Researcher: The target is PqqD, coenzyme PQQ synthesis protein D, from Ketogulonicigenium: MASLTITEDLPLRLHRQVRLRWDKARGLWLLLAPEKILVPDETCVAVLQELDGGPLAGAIDRLAAKYNAPRDVIAADVIDVLQDLANRGYLLSEEPARHG

The starting binder is a nanobody, numbered sequentially: QVQLVESGGGLVQAGGSLRLSCAASRSILSNYTMGWYRQAPGKQRELVADITSGGSTNYADSVKGRFTIARDNAKNTAYLQMNSLKPEDTAVYYCNAQSERFLGGDLWGQGTQVTVSS

Here is the predicted structure of the unmutated complex.
Amino acid sequence: MASLTITEDLPLRLHRQVRLRWDKARGLWLLLAPEKILVPDETCVAVLQELDGGPLAGAIDRLAAKYNAPRDVIAADVIDVLQDLANRGYLLSEEPARHG
Amino acid sequence: QVQLVESGGGLVQAGGSLRLSCAASRSILSNYTMGWYRQAPGKQRELVADITSGGSTNYADSVKGRFTIARDNAKNTAYLQMNSLKPEDTAVYYCNAQSERFLGGDLWGQGTQVTVSS
């Protein structure tokens, strides 16, 4: 099946049935999907927390402002993380509403 | 939380071999440099060998030609084959996973004792 190809101009958010949740009992983050629970690493958590449905470039810019690493390193890591999640069907890309 | 669990340590005669394994509790290895460090009593912890996610290896001069590091990402495991062991190799060996991503730190195992008798 064709999957979403992650690029910086792509508007992105988590799929509506996928949630990022802090598990206080275990002291870790969980990614909750309809048929599976995943334990994301710190990078994956930071990336998902910046997704807001706007273009991915904005999330990368915010991460670059927040962390002490070159933007190109951050962008490569972000795209790698999100491509894996897209292949699993955990992301949505909906074009922003057009006026009219 | 990811945990690293070492196994394969023990007592061996000089000239012998051991194979250390480091298993991760979940699938993490695709973006980690896996490594083995060792610490003898009264000494600083030192790098023995590491292997990047892309398969590039690095060895301490003292073990070059005798030790081989490998990884099996499907099994979430890194290995250290130790041949031609010397009493100087006696130490606690620690597995380390260092994130190659912009955020994320090191993970350490609890260590496994290797003792090489003369």

Where does it sit?

Modeller: On an acidic surface including target Asp41, Glu42, Asp77 and Asp80, interspersed with Val39, Thr43, Tyr67, Ile74 and Val81. Binder Arg26 in CDR1 touches it, as do Arg101, Phe102 and Leu103 in CDR3. All structures and binding outcomes here are computed, not measured.

Researcher: Binder Glu100 grazes target Asp77. Is Glu100→Pro worth synthesizing for tighter binding?

Modeller: No, it is predicted to bind worse. No reliable pose emerges, perhaps because proline restricts the CDR3 backbone.

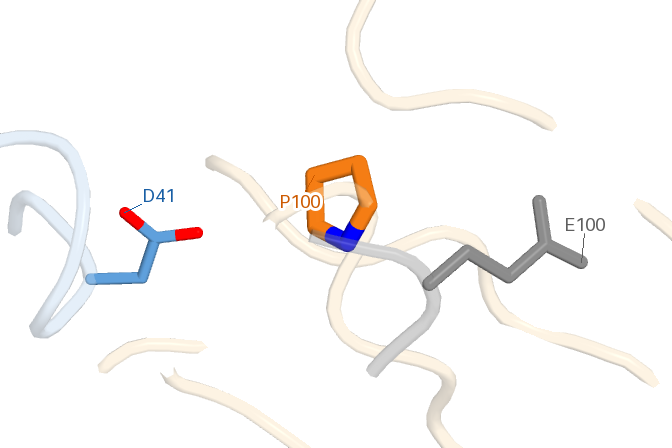
Glu100→Pro near target Asp41, with the old side chain gray, the new one orange and target residues blue. The close-ups each come from a single predicted structure, whose polar contacts are dashed; some don't hold up in repeat predictions, and the text doesn't count them.

Researcher: Binder Asn31 brushes target Asp80. How does binding shift with Asn31→Lys?

Modeller: Predicted binding shifts sharply upward, making this the running best. Lys31 forms a salt bridge with Asp80, probably because it has the reach and charge asparagine lacks. The pose also moves, bringing binder Gln1 and Arg26 against the target's own Arg26.

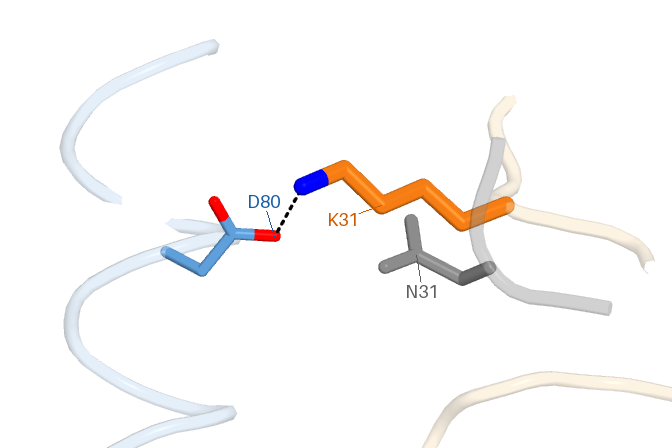
Asn31→Lys beside target Asp80.

Researcher: Binder Arg101 forms a salt bridge with target Asp41 and lies against Thr43, Asp77 and Val81. Does Arg101→Val attach better?

Modeller: No, far less well in the prediction, with no dependable pose. Valine is probably too short and nonpolar for this acid-lined spot.

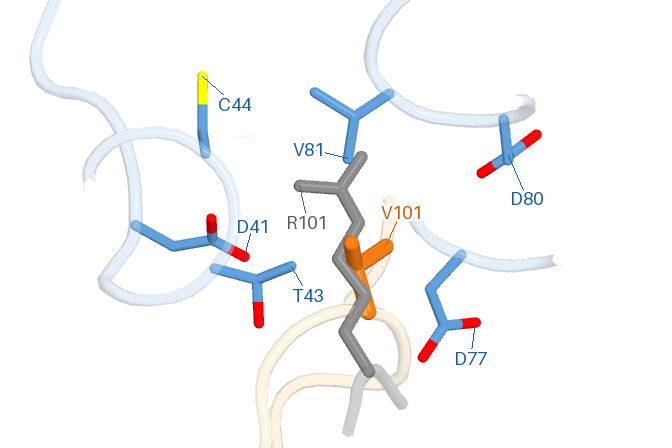
Arg101→Val on the earlier pose, near target Asp41, Asp77 and Asp80.

Researcher: Binder Gly104 skims target Glu42. Is Gly104→Phe worth making?

Modeller: No, it is expected to bind much worse. Its placement is uncertain; a bulky ring may disturb the loop's shape.

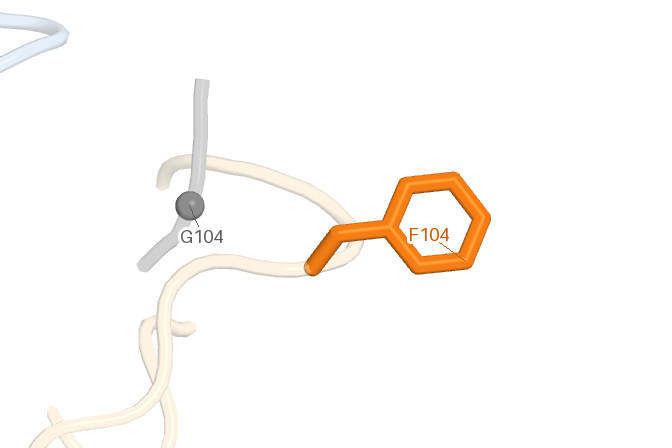
Gly104→Phe on the earlier pose, with no target residue close enough to draw.

Researcher: Binder Ser27 and Glu100 graze target Val39 and Asp77, respectively. Binder Leu29 touches target Leu38 and Pro40 and pairs backbones with Val39 and Asp41. How do Ser27→Pro, Leu29→Tyr and Glu100→Arg together shift binding?

Modeller: Steeply downward, by prediction. Pro27 pairs backbones with Val39, and Arg100 finds no lasting partner. Tyr29 reaches target Cys44, Asp84, Leu85 and Arg88 but loses the Asp41 backbone bond. New contacts do not guarantee a gain, and no single mutation can be blamed.

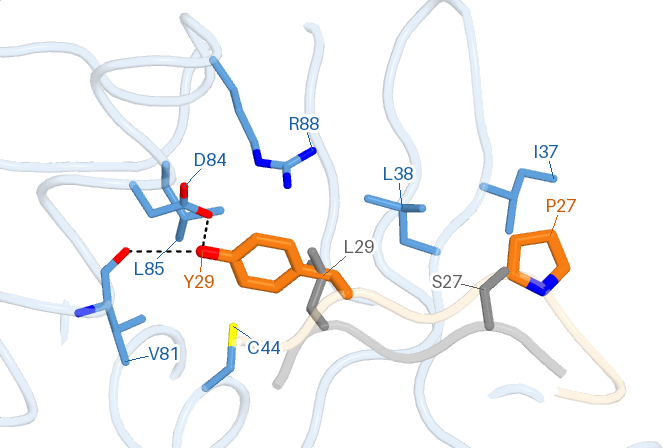
Leu29→Tyr and Ser27→Pro near target Leu38, Asp84 and Arg88.

Researcher: Binder Leu103 rests on target Glu42, Thr43 and Tyr67, with a backbone hydrogen bond to Thr43. Does Leu103→Ile attach better?

Modeller: No, about as before in the model, so leucine stays. Isoleucine covers the same residues without that hydrogen bond, suggesting a similar aliphatic side chain suffices.

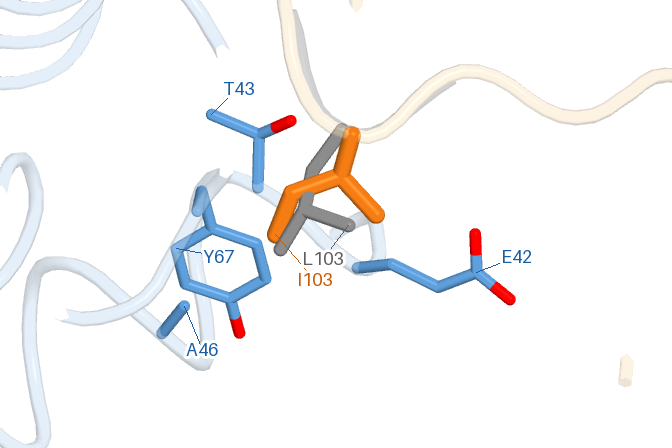
Leu103→Ile beside target Glu42, Thr43 and Tyr67.

Researcher: Binder Ser27 brushes target Val39, while Ser30 hydrogen-bonds to target Asp41 and Ser99 grazes it. Is a mutant with Ser27→Ile, Ser30→Asn and Ser99→Asp worth synthesizing?

Modeller: No, predicted binding is worse. The pose shifts, Ile27 makes only glancing contact, and Asn30 loses hold of Asp41. Asp99 hydrogen-bonds to target Thr43 but puts negative charge near Asp41. The lost bond or the repulsion could contribute.

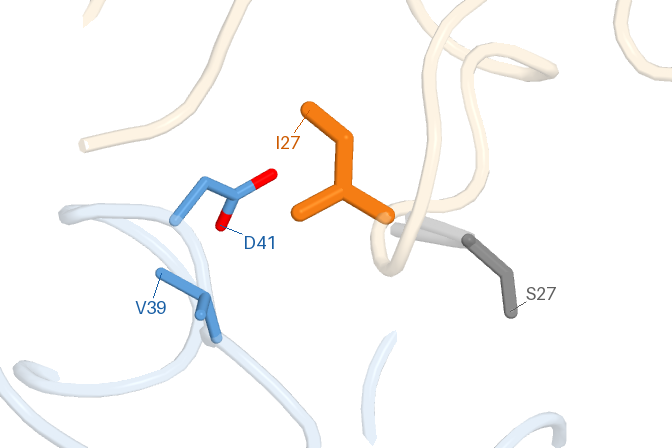
Ser27→Ile near target Val39 and Asp41, with the old binder laid onto the new pose.

Researcher: Binder Gly104 lightly touches target Glu42. How does Gly104→Ala shift binding?

Modeller: Predicted binding doesn't shift appreciably, so glycine stays. Alanine also just skims Glu42. The position seems to accommodate a methyl group, though not a ring.

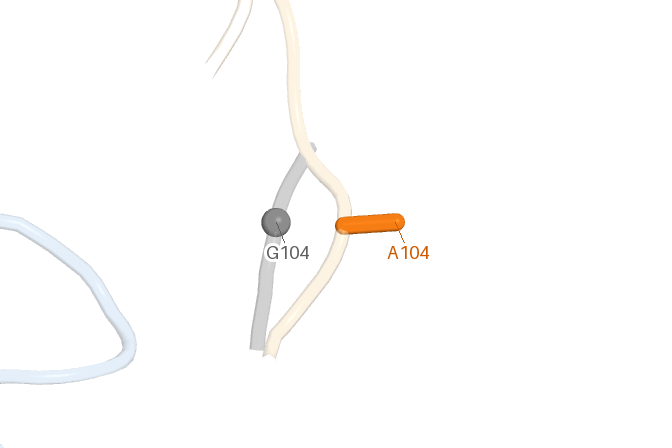
Gly104→Ala, with no target residue close enough to draw.

Researcher: Back to binder Arg101, with its salt bridge to target Asp41. Does Arg101→His attach better?

Modeller: Yes, it attaches better in the prediction and becomes the running best. His101 still lies against target Thr43, Asp77 and Val81, but trades the salt bridge for a hydrogen bond to Asp80. Contacts with target Arg26 recede. Given the valine result, this spot seems to want packing plus a hydrogen-bond donor, rather than necessarily a full charge.

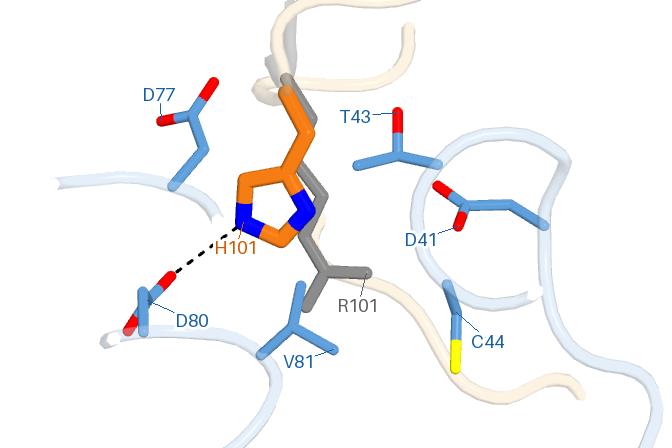
Arg101→His among target Asp41, Thr43, Asp77, Asp80 and Val81.

Researcher: Binder Ser27 now pairs backbones with target Val39, Ile28 grazes Val39, and Tyr32 grazes target Asp41. Is combining Ser27→Tyr, Ile28→Gln and Tyr32→Lys worthwhile?

Modeller: Yes, likely worth it: predicted binding improves, and all three enter the running best. Tyr27 lies across Val39 and Asp41, Gln28 brushes target Leu38 and Arg88, and Lys32 forms a salt bridge with Asp41. Binder Arg26 takes over the Val39 backbone pairing. Restoring a positive partner for Asp41 plausibly helps, but this mutant cannot apportion credit.

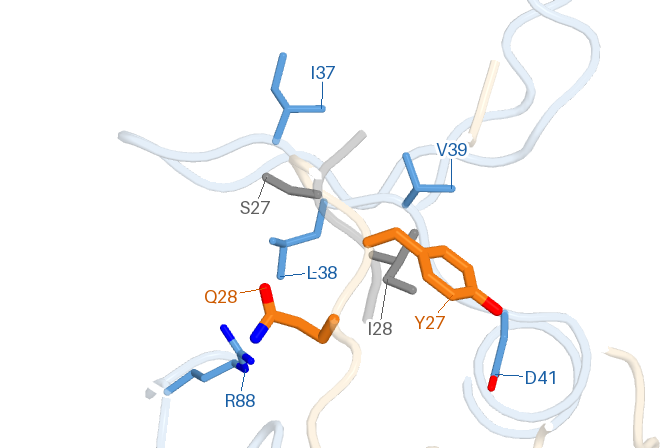
Ser27→Tyr and Ile28→Gln near target Leu38, Val39, Asp41 and Arg88.

Researcher: Binder Gln28 makes only slight contact with target Leu38 and Arg88. How does reverting it, Gln28→Ile, shift binding?

Modeller: Far downward, in the prediction. Ile28 grazes target Val39 and Asp41 instead, the pose moves, and binder Arg26 loses its backbone bond while Tyr27 leaves Asp41. Glutamine therefore matters in this setting, perhaps by keeping CDR1 aligned.

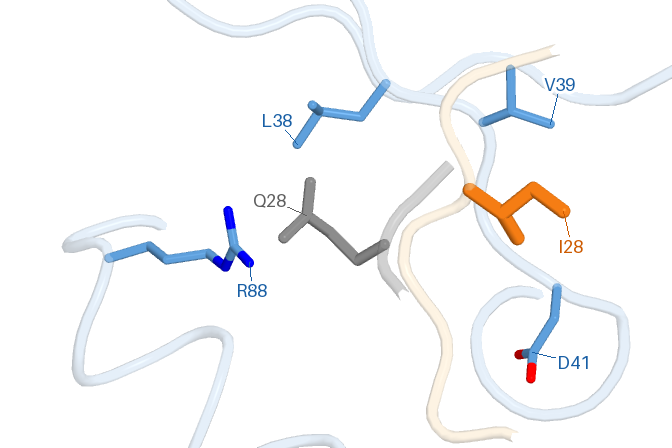
Gln28→Ile near target Leu38, Val39, Asp41 and Arg88.

Researcher: Binder Leu103 still sits on target Glu42, Thr43 and Tyr67. Does Leu103→Pro attach better?

Modeller: No, it is predicted to attach far less well, with no trustworthy pose. Proline probably bends the loop and cannot fill leucine's space.

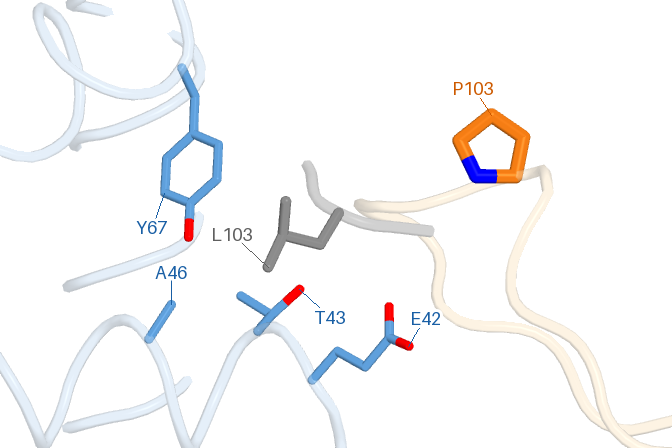
Leu103→Pro on the earlier pose, near target Glu42, Thr43 and Tyr67.

Researcher: Is Leu103→His, at that same contact, worth making?

Modeller: No, expected binding is much worse. The binder adopts a different pose, with His103 pairing backbones with target Val39. A polar ring apparently suits the patch by Tyr67 poorly.

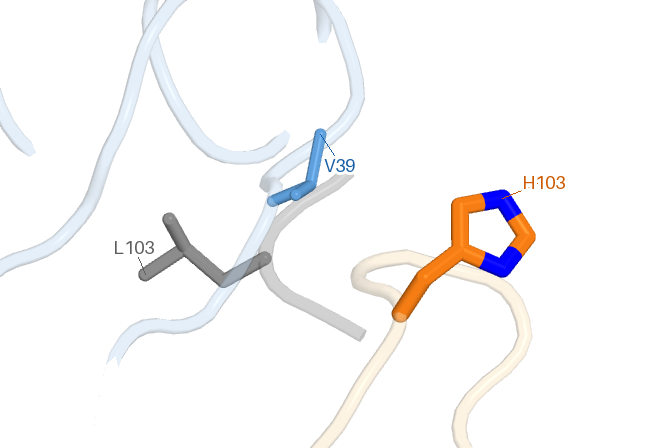
Leu103→His near target Val39, with the old binder laid onto the new pose.

Researcher: Binder Arg26 pairs backbones with target Val39, Gln28 brushes Leu38 and Arg88, and Lys31 bridges to Asp80. How do Arg26→Lys, Gln28→Lys and Lys31→Ile shift binding?

Modeller: Predicted binding drops sharply, and no reliable pose remains. Isoleucine cannot form the Asp80 salt bridge, a plausible cause, though the other mutations may contribute.

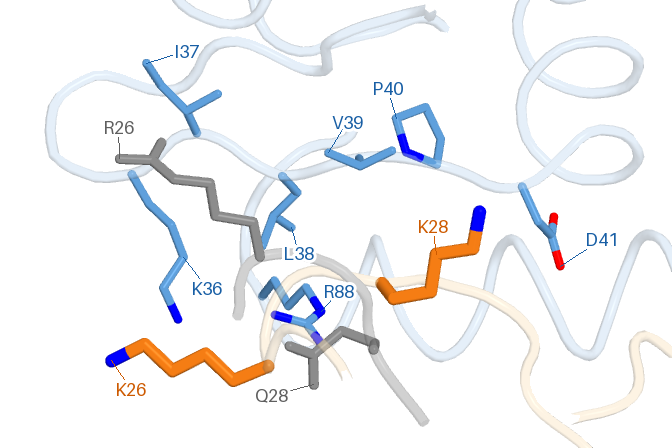
Arg26→Lys and Gln28→Lys on the earlier pose, near target Leu38, Val39 and Arg88.

Researcher: Binder Lys32 bridges to target Asp41, Ser99 grazes Asp41 and Thr43, and Leu103 lies by target Tyr67. Does a mutant with Lys32→Arg, Ser99→Ile and Leu103→Ile attach better?

Modeller: No, far less well by prediction, without a credible pose. Ile103 was tolerated in an earlier design, so suspicion leans toward the other two, but neither is isolated.

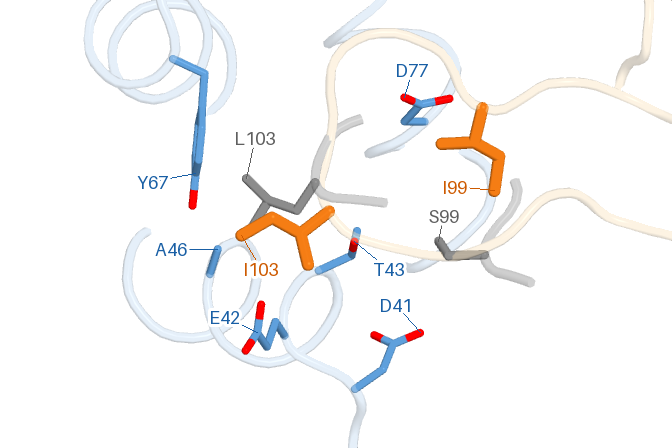
Leu103→Ile and Ser99→Ile near target Asp41, Thr43 and Tyr67.

Researcher: Is Gln28→Tyr worth synthesizing, replacing the binder's light touch on target Leu38 and Arg88?

Modeller: No, it is predicted to bind worse. Tyr28 settles on target Val39 and Asp41, binder Tyr27 leaves Asp41, and the Val39 backbone bond passes from binder Arg26 to Tyr27. As with isoleucine, a more hydrophobic residue seems to turn toward Val39 and rearrange CDR1.

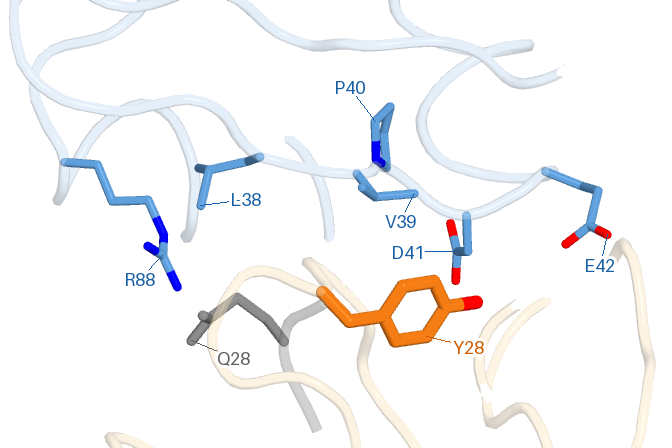
Gln28→Tyr near target Leu38, Val39, Asp41 and Arg88.

Researcher: Binder Ser99 just reaches target Asp41 and Thr43. How does Ser99→Lys shift binding?

Modeller: Strongly downward, in the model. Lys99 finds no stable partner, binder Lys32 loses its salt bridge, and binder Glu100 approaches the like-charged Asp41. A long side chain here probably disturbs its neighbours, despite its complementary charge.

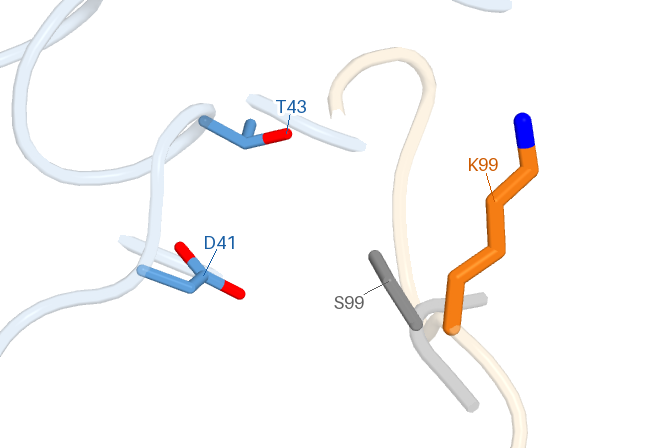
Ser99→Lys near target Asp41 and Thr43.

Researcher: Binder Phe102 nestles against target Thr43, Tyr67, Ile74 and Asp77, with a backbone hydrogen bond to Asp77. Binder Leu103 sits alongside, and Arg26 pairs with target Val39. Do Arg26→Met, Phe102→Leu and Leu103→Phe improve attachment?

Modeller: No, predicted attachment is far weaker, with no dependable pose. Swapping the ring and the aliphatic chain may spoil the fit, though Met26 could also be responsible.

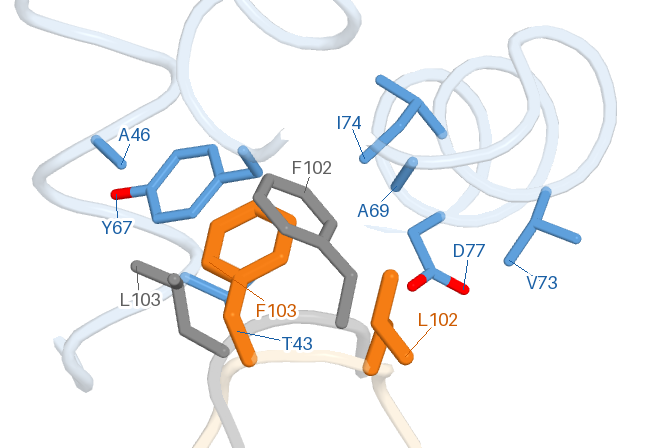
Phe102→Leu and Leu103→Phe on the earlier pose, near target Thr43, Tyr67 and Ile74.

Researcher: Is Leu103→Arg worth making, where the binder's leucine meets target Glu42, Thr43 and Tyr67?

Modeller: No, it is expected to bind worse. Arg103 touches Glu42 without forming a salt bridge and loses Thr43, while binder His101 leaves target Val81. Aliphatic fit appears to matter more than charge here.

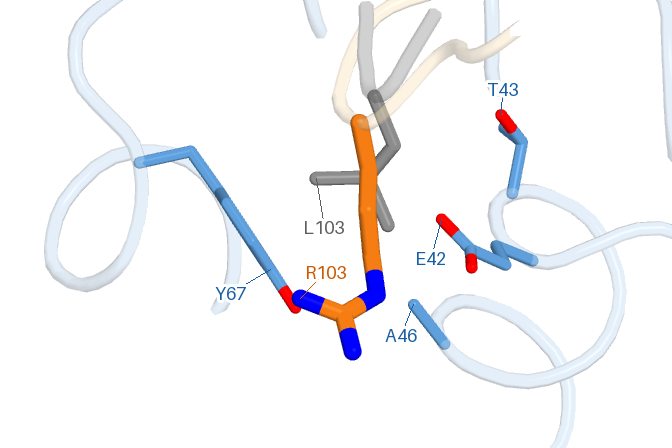
Leu103→Arg beside target Glu42, Thr43 and Tyr67.

Researcher: Which design is best overall?

Modeller: The one carrying Ser27→Tyr, Ile28→Gln, Asn31→Lys, Tyr32→Lys and Arg101→His. It is predicted to bind far better than the start, with a confidently modelled interface: QVQLVESGGGLVQAGGSLRLSCAASRYQLSKKTMGWYRQAPGKQRELVADITSGGSTNYADSVKGRFTIARDNAKNTAYLQMNSLKPEDTAVYYCNAQSEHFLGGDLWGQGTQVTVSS

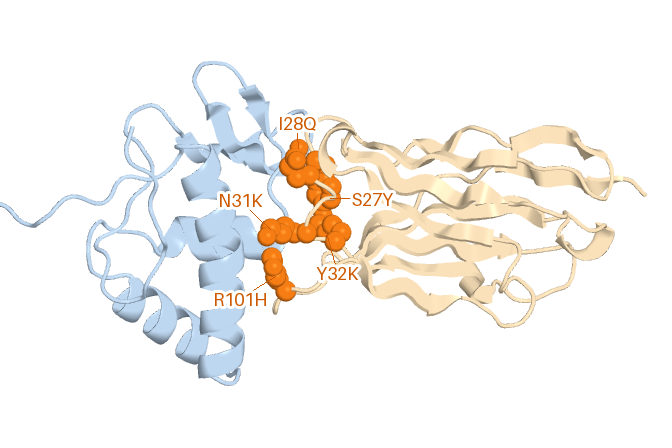
The final complex, target pale blue and binder pale orange, with side chains that differ from the start as orange spheres.

Researcher: What does this target want from a binder?

Modeller: The predictions favor well-placed partners for its acids: binder Lys31 and His101 at target Asp80, and Lys32 at Asp41. They favor hydrophobic packing by Tyr67, with the Phe102 ring reaching target Ile74 and leucine or isoleucine at binder position 103. Around target Val39, they favor binder Arg26 pairing backbones and Val2 and Tyr27 packing, with polar Gln28 apparently preserving the arrangement. Lys32 and Tyr27 arrive together, so their separate worth is uncertain, and Phe102 is never changed alone.

In the binder, the predictions argue against proline at 100 or 103, valine at 101, a bulky ring at 104, and isoleucine or tyrosine at 28. They also disfavor histidine or arginine at 103 and lysine at 99: even on this acidic surface, positive charge seems to help only where it reaches a partner without displacing its neighbours.